# Minibinder substitutions against a PaaI family thioesterase

The target is a PaaI family thioesterase from Ignisphaera.

Target sequence: MSFTLSTLPPSLTEVFKIRGVKINESRSCTTLTIEFSPEMLDDYGYIHGSIISTLNIIGAESAARFNIRDGEVLIVVNANLNFIKQPEVFDDLEVESCIVTRTDRLILVSTVIRCGESDIGRGSVLFVIEKIE

Starting binder: SKEEKRKILIISFFIIFFLVKNGDEEGLKKFEDYLKKELGVDVKLELNEDKRKIKAESIRQLAKQVLQ

This is the structural model for those sequences.
């Protein structure tokens, strides 16, 4: 199964220009590449924390969707993010997201957010799996 | 006004990133000269030489001078 733009909310696909999706099924990881835009910068030339926070969640969802079945939906119930640093060189953003564990009711995903080669954020997202019956 | 300065800054960011994306080094130098001559902003728009990406410190110095 491939991750496509149709699996993201339309409002987010209009904000983020996703340039690529890479899937590593054996490791249960996805990598989203997002084109850098000057609109991501605050008045001081730093990537706004809200951009990094959003990438944490949408990245994690991309990985989790490969690990749910038809009739299951994901609900975010916790998200943690460490803002590691700001980049020294501006480049496209990546979020690499890997499933840490899955139970019948929960999926825990870890994320790394990068700007070019620099890690700028590291986080986790916990999803509850709900069944539509 | 503060809002006018923000508009100038955002437009400048878009111009810089466009020029960098297209590898237009001459255009970047001309834009540096424009910033100094027309806006009194004296910044050096430095690239990461091997990767042709703009250094963040150049962007932050531009922001600092425009918003002062």
């Amino acid at each position: 199964m491939s991750f496509t733009l149709s699996t993201l909310p339309p409002s987010l696909t209009e904000v983020f220009k996703i340039r690529g999706v890479k899937i590593n099924e054996s490791r249960s990881c996805t990598t989203l590449t997002i084109e850098f835009s000057p609109e991501m910068l605050d008045d001081y030339g730093y990537i706004h924390g809200s951009i990094i926070s959003t990438l944490n969640i949408i990245g994690a969802e991309s990985a989790a969707r490969f690990n749910i079945r038809d009739g299951e939906v994901l609900i975010v119930v916790n998200a943690n993010l460490n803002f590691i640093k700001q980049p020294e060189v501006f480049d496209d953003l990546e979020v690499e997201s890997c499933i840490v564990t899955r139970t019948d009711r929960l999926i825990l995903v870890s994320t790394v957010i990068r700007c070019g080669e620099s890690d700028i954020g590291r986080g986790s997202v916990l999803f509850v799996i709900e069944k539509i019956e | 006004s503060k809002e006018e300065k923000r508009k100038i800054l955002i437009i400048s960011f878009f111009i810089i990133f466009f020029l960098v994306k297209n590898g237009d080094e001459e255009g970047l130098k001309k834009f540096e000269d424009y910033l100094k001559k027309e806006l009194g902003v004296d910044v050096k728009l430095e690239l990461n030489e091997d990767k042709r990406k703009i250094k963040a410190e150049s962007i932050r110095q531009l922001a600092k001078q425009v918003l002062q």

All structures and outcomes here come from computed predictions, not from measured binding.

## Trial 1: R6K, F13M, K53G, E57Q

The variant with these substitutions shows no predicted gain or loss, so the starting design stays. Binder K6 preserves the salt bridge to target D43, and M13 trades target L41 for P38. G53 gives up a salt bridge to target D91, binder I54 stops packing against target F90, and position 57 remains peripheral. The contacts do not explain why these losses are tolerated.

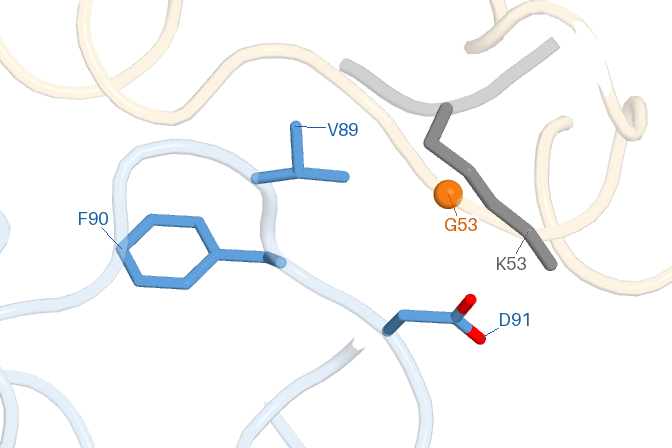
Binder K53G beside target V89, F90 and D91, with the old side chain gray, the new one orange and target residues blue. Throughout, dashed lines are the polar contacts of just the one model drawn; the text goes by what most predictions agree on, which may be fewer bonds.

## Trial 2: F13D, A56P

Against the target, this form is predicted to perform far worse than the starting design, and no reliable pose emerges. Binder F13 normally rests on target L41, a nonpolar partner ill suited to aspartate. Binder A56 makes a backbone hydrogen bond with target E88, and proline has no amide hydrogen to donate. Either change could be responsible.

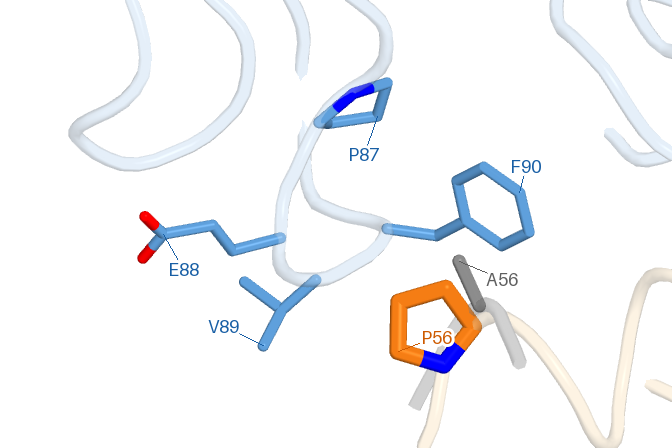
Binder A56P near target P87, E88, V89 and F90.

## Trial 3: F17W, I54M, A63G, L67F

What these substitutions do to predicted binding is weaken it greatly. Binder W17 keeps target F36 and P38 but loses L41 and F90. M54 retains its backbone hydrogen bond to target F90 without the packing, and G63 largely lets go of target Y44. F67 adds contact with Y44, while binder K21 loses its salt bridge to target E35. Thinner nonpolar packing is a plausible cause.

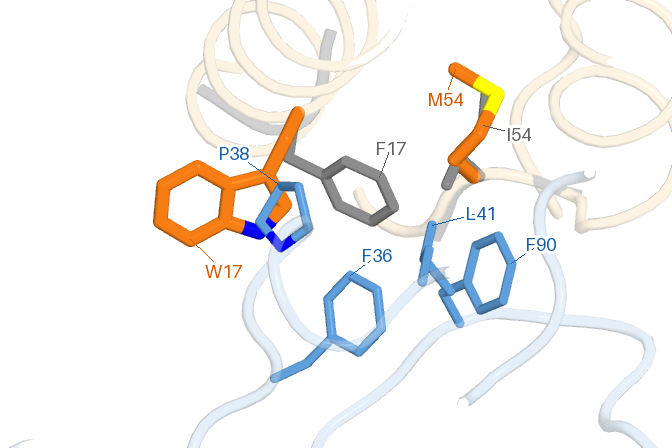
Binder F17W and I54M with target F36, P38, L41 and F90.

## Trial 4: F14K, A63S

This variant is a keeper, predicted to bind better, and becomes the best design so far. In helix 1, the binder's phenylalanine lay against target P38 and E39; K14 instead forms a salt bridge with E39. In helix 3, S63 keeps alanine's contact with target Y44 and adds a hydrogen bond to the target's D43 backbone. Binder L67 also reaches Y44. Both substitutions supply polar partners, and either may account for the gain.

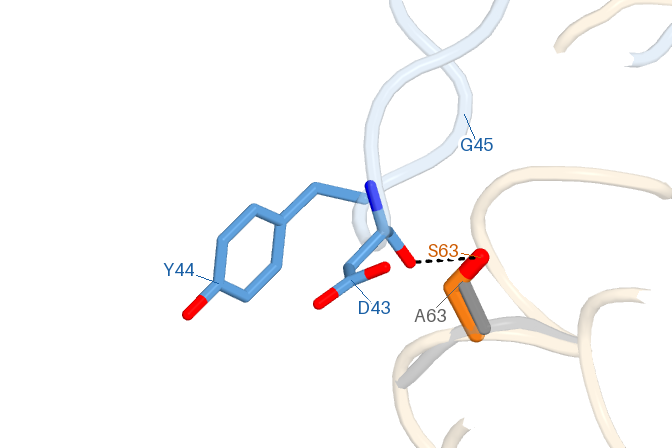
Binder A63S beside target D43, Y44 and G45.

## Trial 5: F17L, N48D

Against the target, this form is predicted to perform worse than the best design so far. Binder L17 loses target L41 and F90, and D48 only grazes target V89, where asparagine had packed. Binder I10 and F13 pick up target P38, but L9, K14 and K21 lose contacts with the acidic target residues D43, E39 and E35, respectively. Helix 1 may be seated less well.

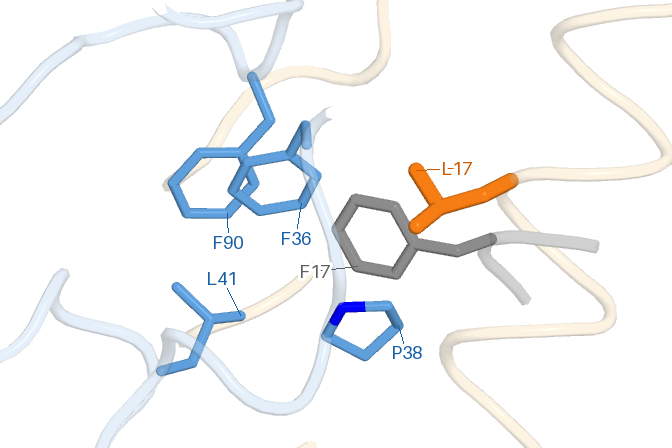
Binder F17L with target F36, P38, L41 and F90.

## Trial 6: F17R, A56W

What this pair does to modelled binding is weaken it sharply, and the pose shifts. Binder R17 bridges to target D92 but sits near the like charge of target R19. W56 spreads across target F36, L41, I47 and P87 through F90, while binder R6 and L9 no longer pack against target D43. Despite its broad contact, tryptophan may be wedging the binder out of place.

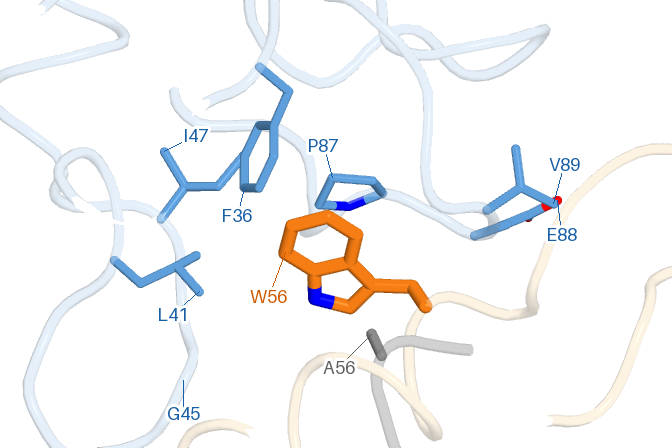
Binder A56W among target F36, L41, G45, I47, P87, E88 and V89.

## Trial 7: F13V, I54T

This variant is dropped, with far worse predicted binding. Binder V13 loses target L41 and only brushes P38. T54 keeps the backbone hydrogen bond to target F90 but not isoleucine's packing. Binder K14 and L67 also lose packing on target E39 and Y44. Both smaller side chains probably leave nonpolar surface uncovered.

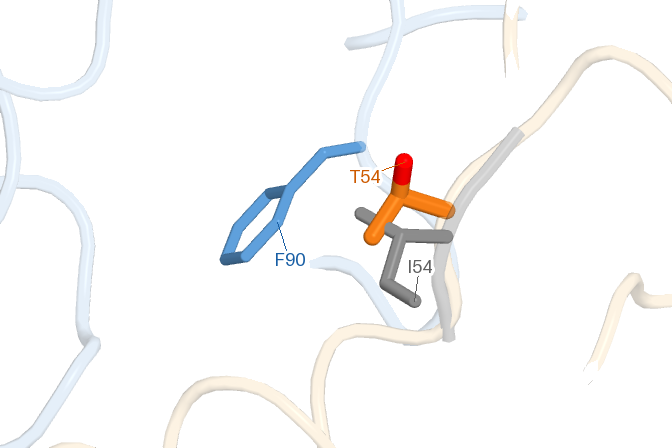
Binder I54T beside target F90.

## Trial 8: F17L, K53R, I59V

Against the target, this form is expected to perform worse than the best design so far. Binder R53 adds a salt bridge to target E117 alongside D91, and V59 still touches target F90. L17 again loses target L41 and F90. Binder K2 gains a bridge to target D43, but R6 and L9 stop packing there. The resemblance to trial 5 casts suspicion on F17L, though it is never tested alone.

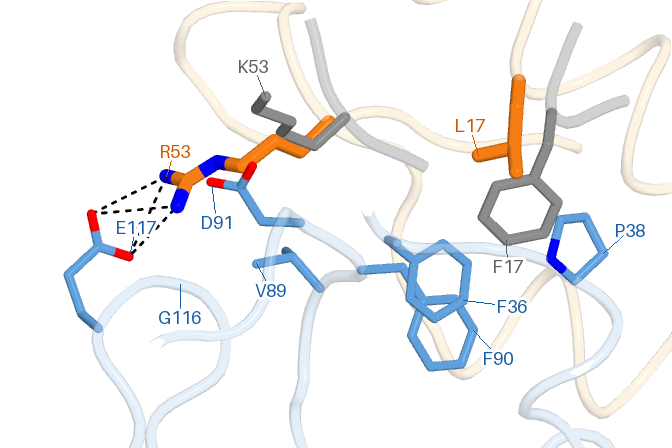
Binder K53R and F17L with target F36, P38, V89, F90, D91, G116 and E117.

## Trial 9: K53V, L67K

What these substitutions do to predicted binding is weaken it. Binder V53 still lies against target V89 and D91 but cannot form a salt bridge. K67 keeps leucine's contacts and adds a bridge to target D43. The exchange may be unfavorable, although G53 lost the same bridge in trial 1 without a net penalty.

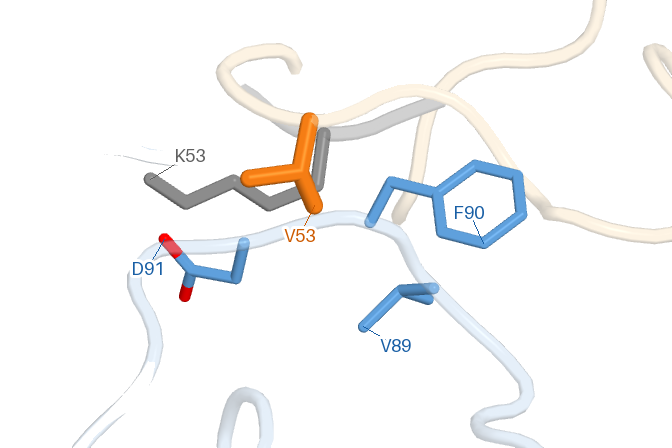
Binder K53V beside target V89, F90 and D91.

## Trial 10: R6H, F13H, I54V, I59L

This variant is set aside, as it is predicted to bind worse. Binder H6 reduces the salt bridge with target D43 to a hydrogen bond, and H13 puts a more polar ring against target L41. L59 maintains packing on target F90, whereas V54 loses it. Weaker charge pairing and poorer nonpolar contact could both contribute.

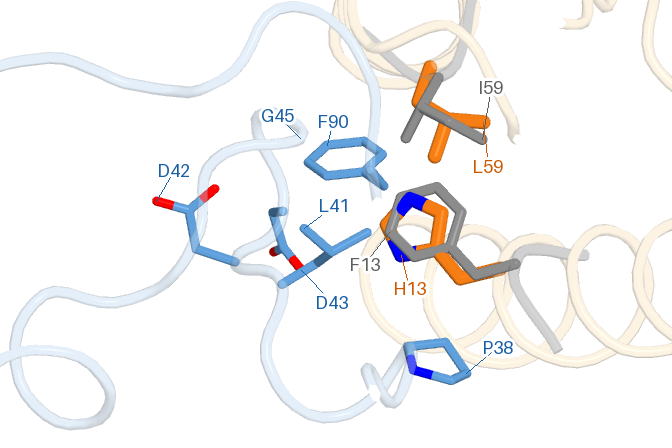
Binder F13H and I59L with target P38, L41, D42, D43, G45 and F90.

## Trial 11: N48D, K51G, K53R

Against the target, this form is predicted to perform better, making it the best design so far. All three substitutions lie in a binder loop. R53 pairs with both target D91 and E117, where lysine reached only D91, plausibly thanks to arginine's longer reach and broad charged group. D48 loosens contact with target V89, and position 51 has no stable target contact before or after. The added bridge is the likeliest explanation, though R53 is not isolated.

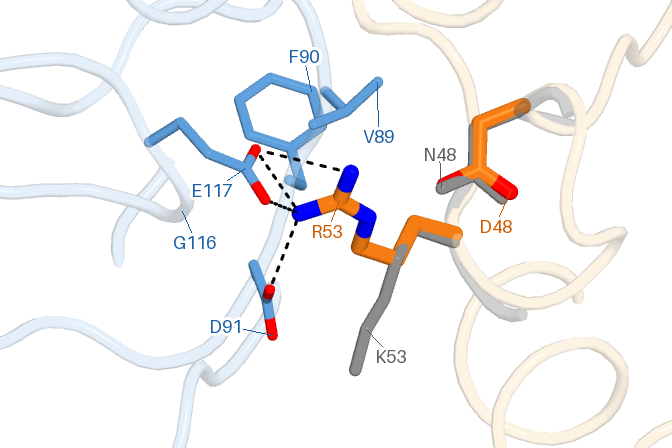
Binder K53R and N48D with target V89, F90, D91, G116 and E117.

## Trial 12: K21R, I54V, S63V, L67F

What this set does to computed binding is weaken it greatly. Binder R21 swaps target E35 for D92 and approaches the positive target R19. V54 loses packing on target F90, V63 cannot make serine's hydrogen bond to the target's D43 backbone, and F67 loses target Y44. Helix 1 contacts rearrange too, so the damage is probably shared.

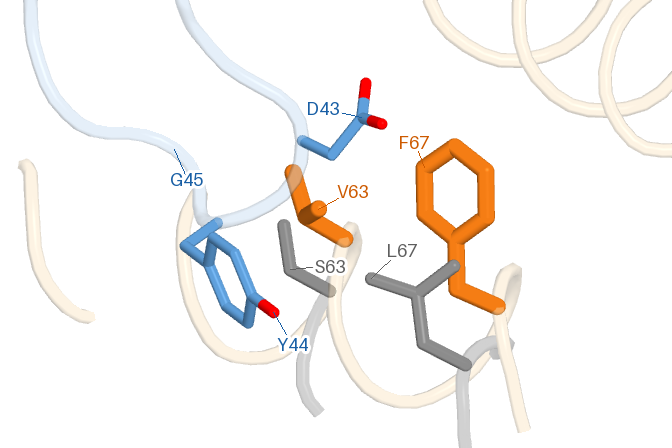
Binder S63V and L67F beside target D43, Y44 and G45.

## Trial 13: L9P, K55L, R60W, S63N

This variant is dropped, since predicted binding is much worse. Binder P9 nearly loses target D43 and may distort helix 1. W60 keeps arginine's hydrogen bond to the backbone of target G45 and gains contact with Q86, but loses the bond to P87. N63 bonds to the backbone of both target D43 and Y44, evidently without compensating. Position 55 stays marginal.

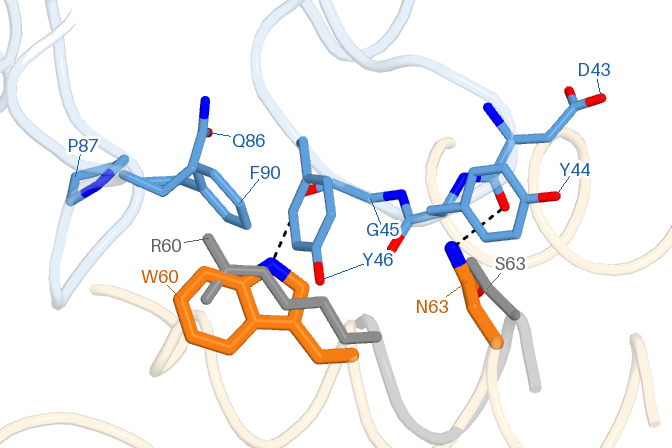
Binder R60W and S63N with target D43, Y44, G45, Y46, Q86, P87 and F90.

## Trial 14: I54H, E57D, R60Y

Against the target, this form is predicted to perform far worse than the best design so far, with no dependable pose. Binder E57 hardly touched the target, so the likelier causes are losing I54's nonpolar fit against target F90 and R60's hydrogen bonds to the backbone of target G45 and P87.

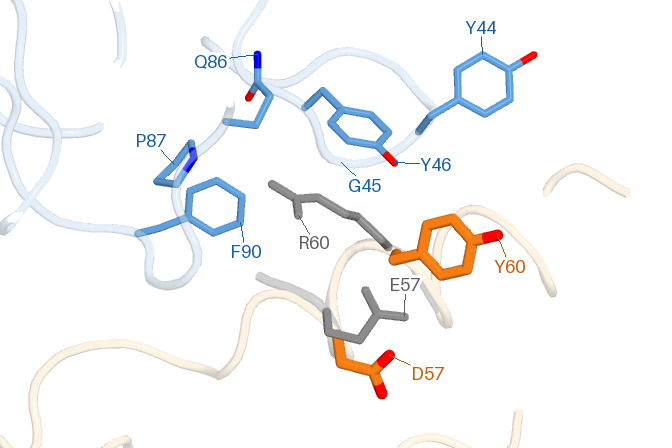
Binder R60Y and E57D, overlaid on the earlier design's pose, with target Y44, G45, Y46, Q86, P87 and F90.

## Trial 15: F17M, I59R

What this pair does to predicted binding is weaken it severely, leaving the pose uncertain. Both original binder residues lie against target F90. Methionine stays nonpolar, so the long, charged R59 is the stronger suspect, though the effects cannot be separated.

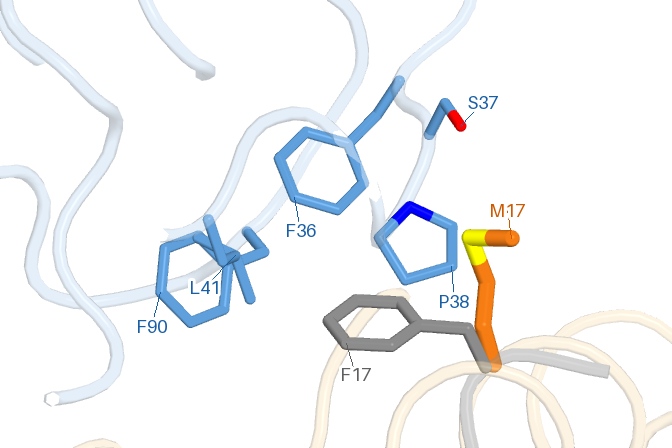
Binder F17M, overlaid on the earlier design's pose, with target F36, S37, P38, L41 and F90.

## Trial 16: K14Y, R53K, S63A, Q65K

This variant is discarded, with far worse modelled binding. Binder Y14 replaces the salt bridge to target E39 with a hydrogen bond, K53 loses target E117, and A63 loses the bond to the target's D43 backbone. Position 65 stays clear of the target, and binder I54 stops packing on target F90. Undoing the polar contacts from trials 4 and 11 supports their collective value.

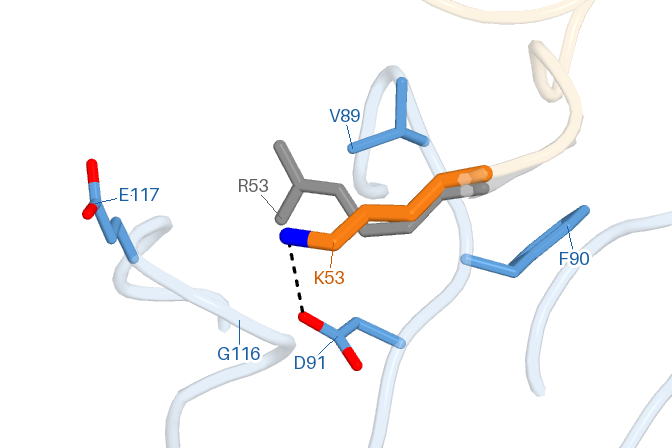
Binder R53K with target V89, F90, D91, G116 and E117.

## Trial 17: R53Q, I59M, R60Y

Against the target, this form is expected to perform far worse than the best design so far, and it cannot be placed reliably. Binder Q53 lacks the charge to pair with target D91 and E117, and M59 changes the shape facing target F90. Y60 again removes an arginine that bonds to the target's backbone, as in trial 14.

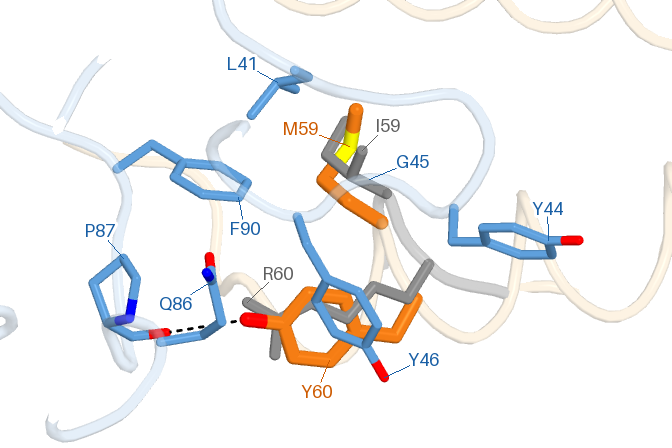
Binder R60Y and I59M with target L41, Y44, G45, Y46, Q86, P87 and F90.

## Trial 18: I10S, I15T, F17V, I59V

What these substitutions do to predicted binding is strengthen it, and they are kept. Binder positions 10 and 15 become polar and have no stable target contact before or after. V17 keeps target F36 and P38 but loses L41 and F90, V59 retains F90, and binder K14 gains packing on P38. L17 had the same partners in poorer variants, so the contacts do not explain the gain.

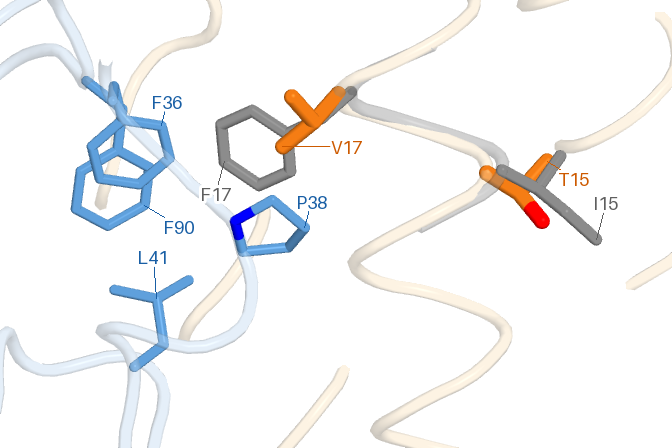
Binder F17V and I15T with target F36, P38, L41 and F90.

## The final design

The best design overall comes from trial 18 and carries I10S, F14K, I15T, F17V, N48D, K51G, K53R, I59V and S63. Its modelled interface is confident, and it is predicted to bind far better than the starting design.

Final binder: SKEEKRKILSISFKTIVFLVKNGDEEGLKKFEDYLKKELGVDVKLELDEDGRRIKAESVRQLSKQVLQ

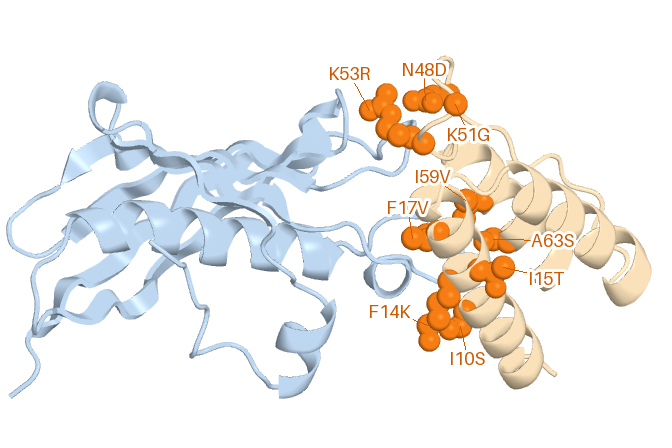
The final complex, with the target pale blue, the binder pale orange and side chains that differ from the start as orange spheres.

## What this target wants from a binder

The predictions favor positive side chains facing the target's acidic residues: binder R6 at D43, K14 at E39, K21 at E35, and R53 between D91 and E117. They also favor hydrogen bonds to the target's backbone, from binder R60 to G45 and P87, S63 to D43, and the main chain of I54 and A56 to F90 and E88.

Nonpolar packing completes the modelled interface. Binder F13 covers target L41, V17 meets F36 and P38, and L9 and L67 lie against D43, with L67 also reaching Y44. Around target F90, the predictions favor isoleucine at binder position 54, a small residue at 56 and a compact aliphatic one at 59.

They disfavor replacing binder I54, aromatic residues at 60, proline at 9 or 56, tryptophan at 56, and charges at 13, 17 or 59. Since every trial combines substitutions, these preferences are inferences from the combinations tested.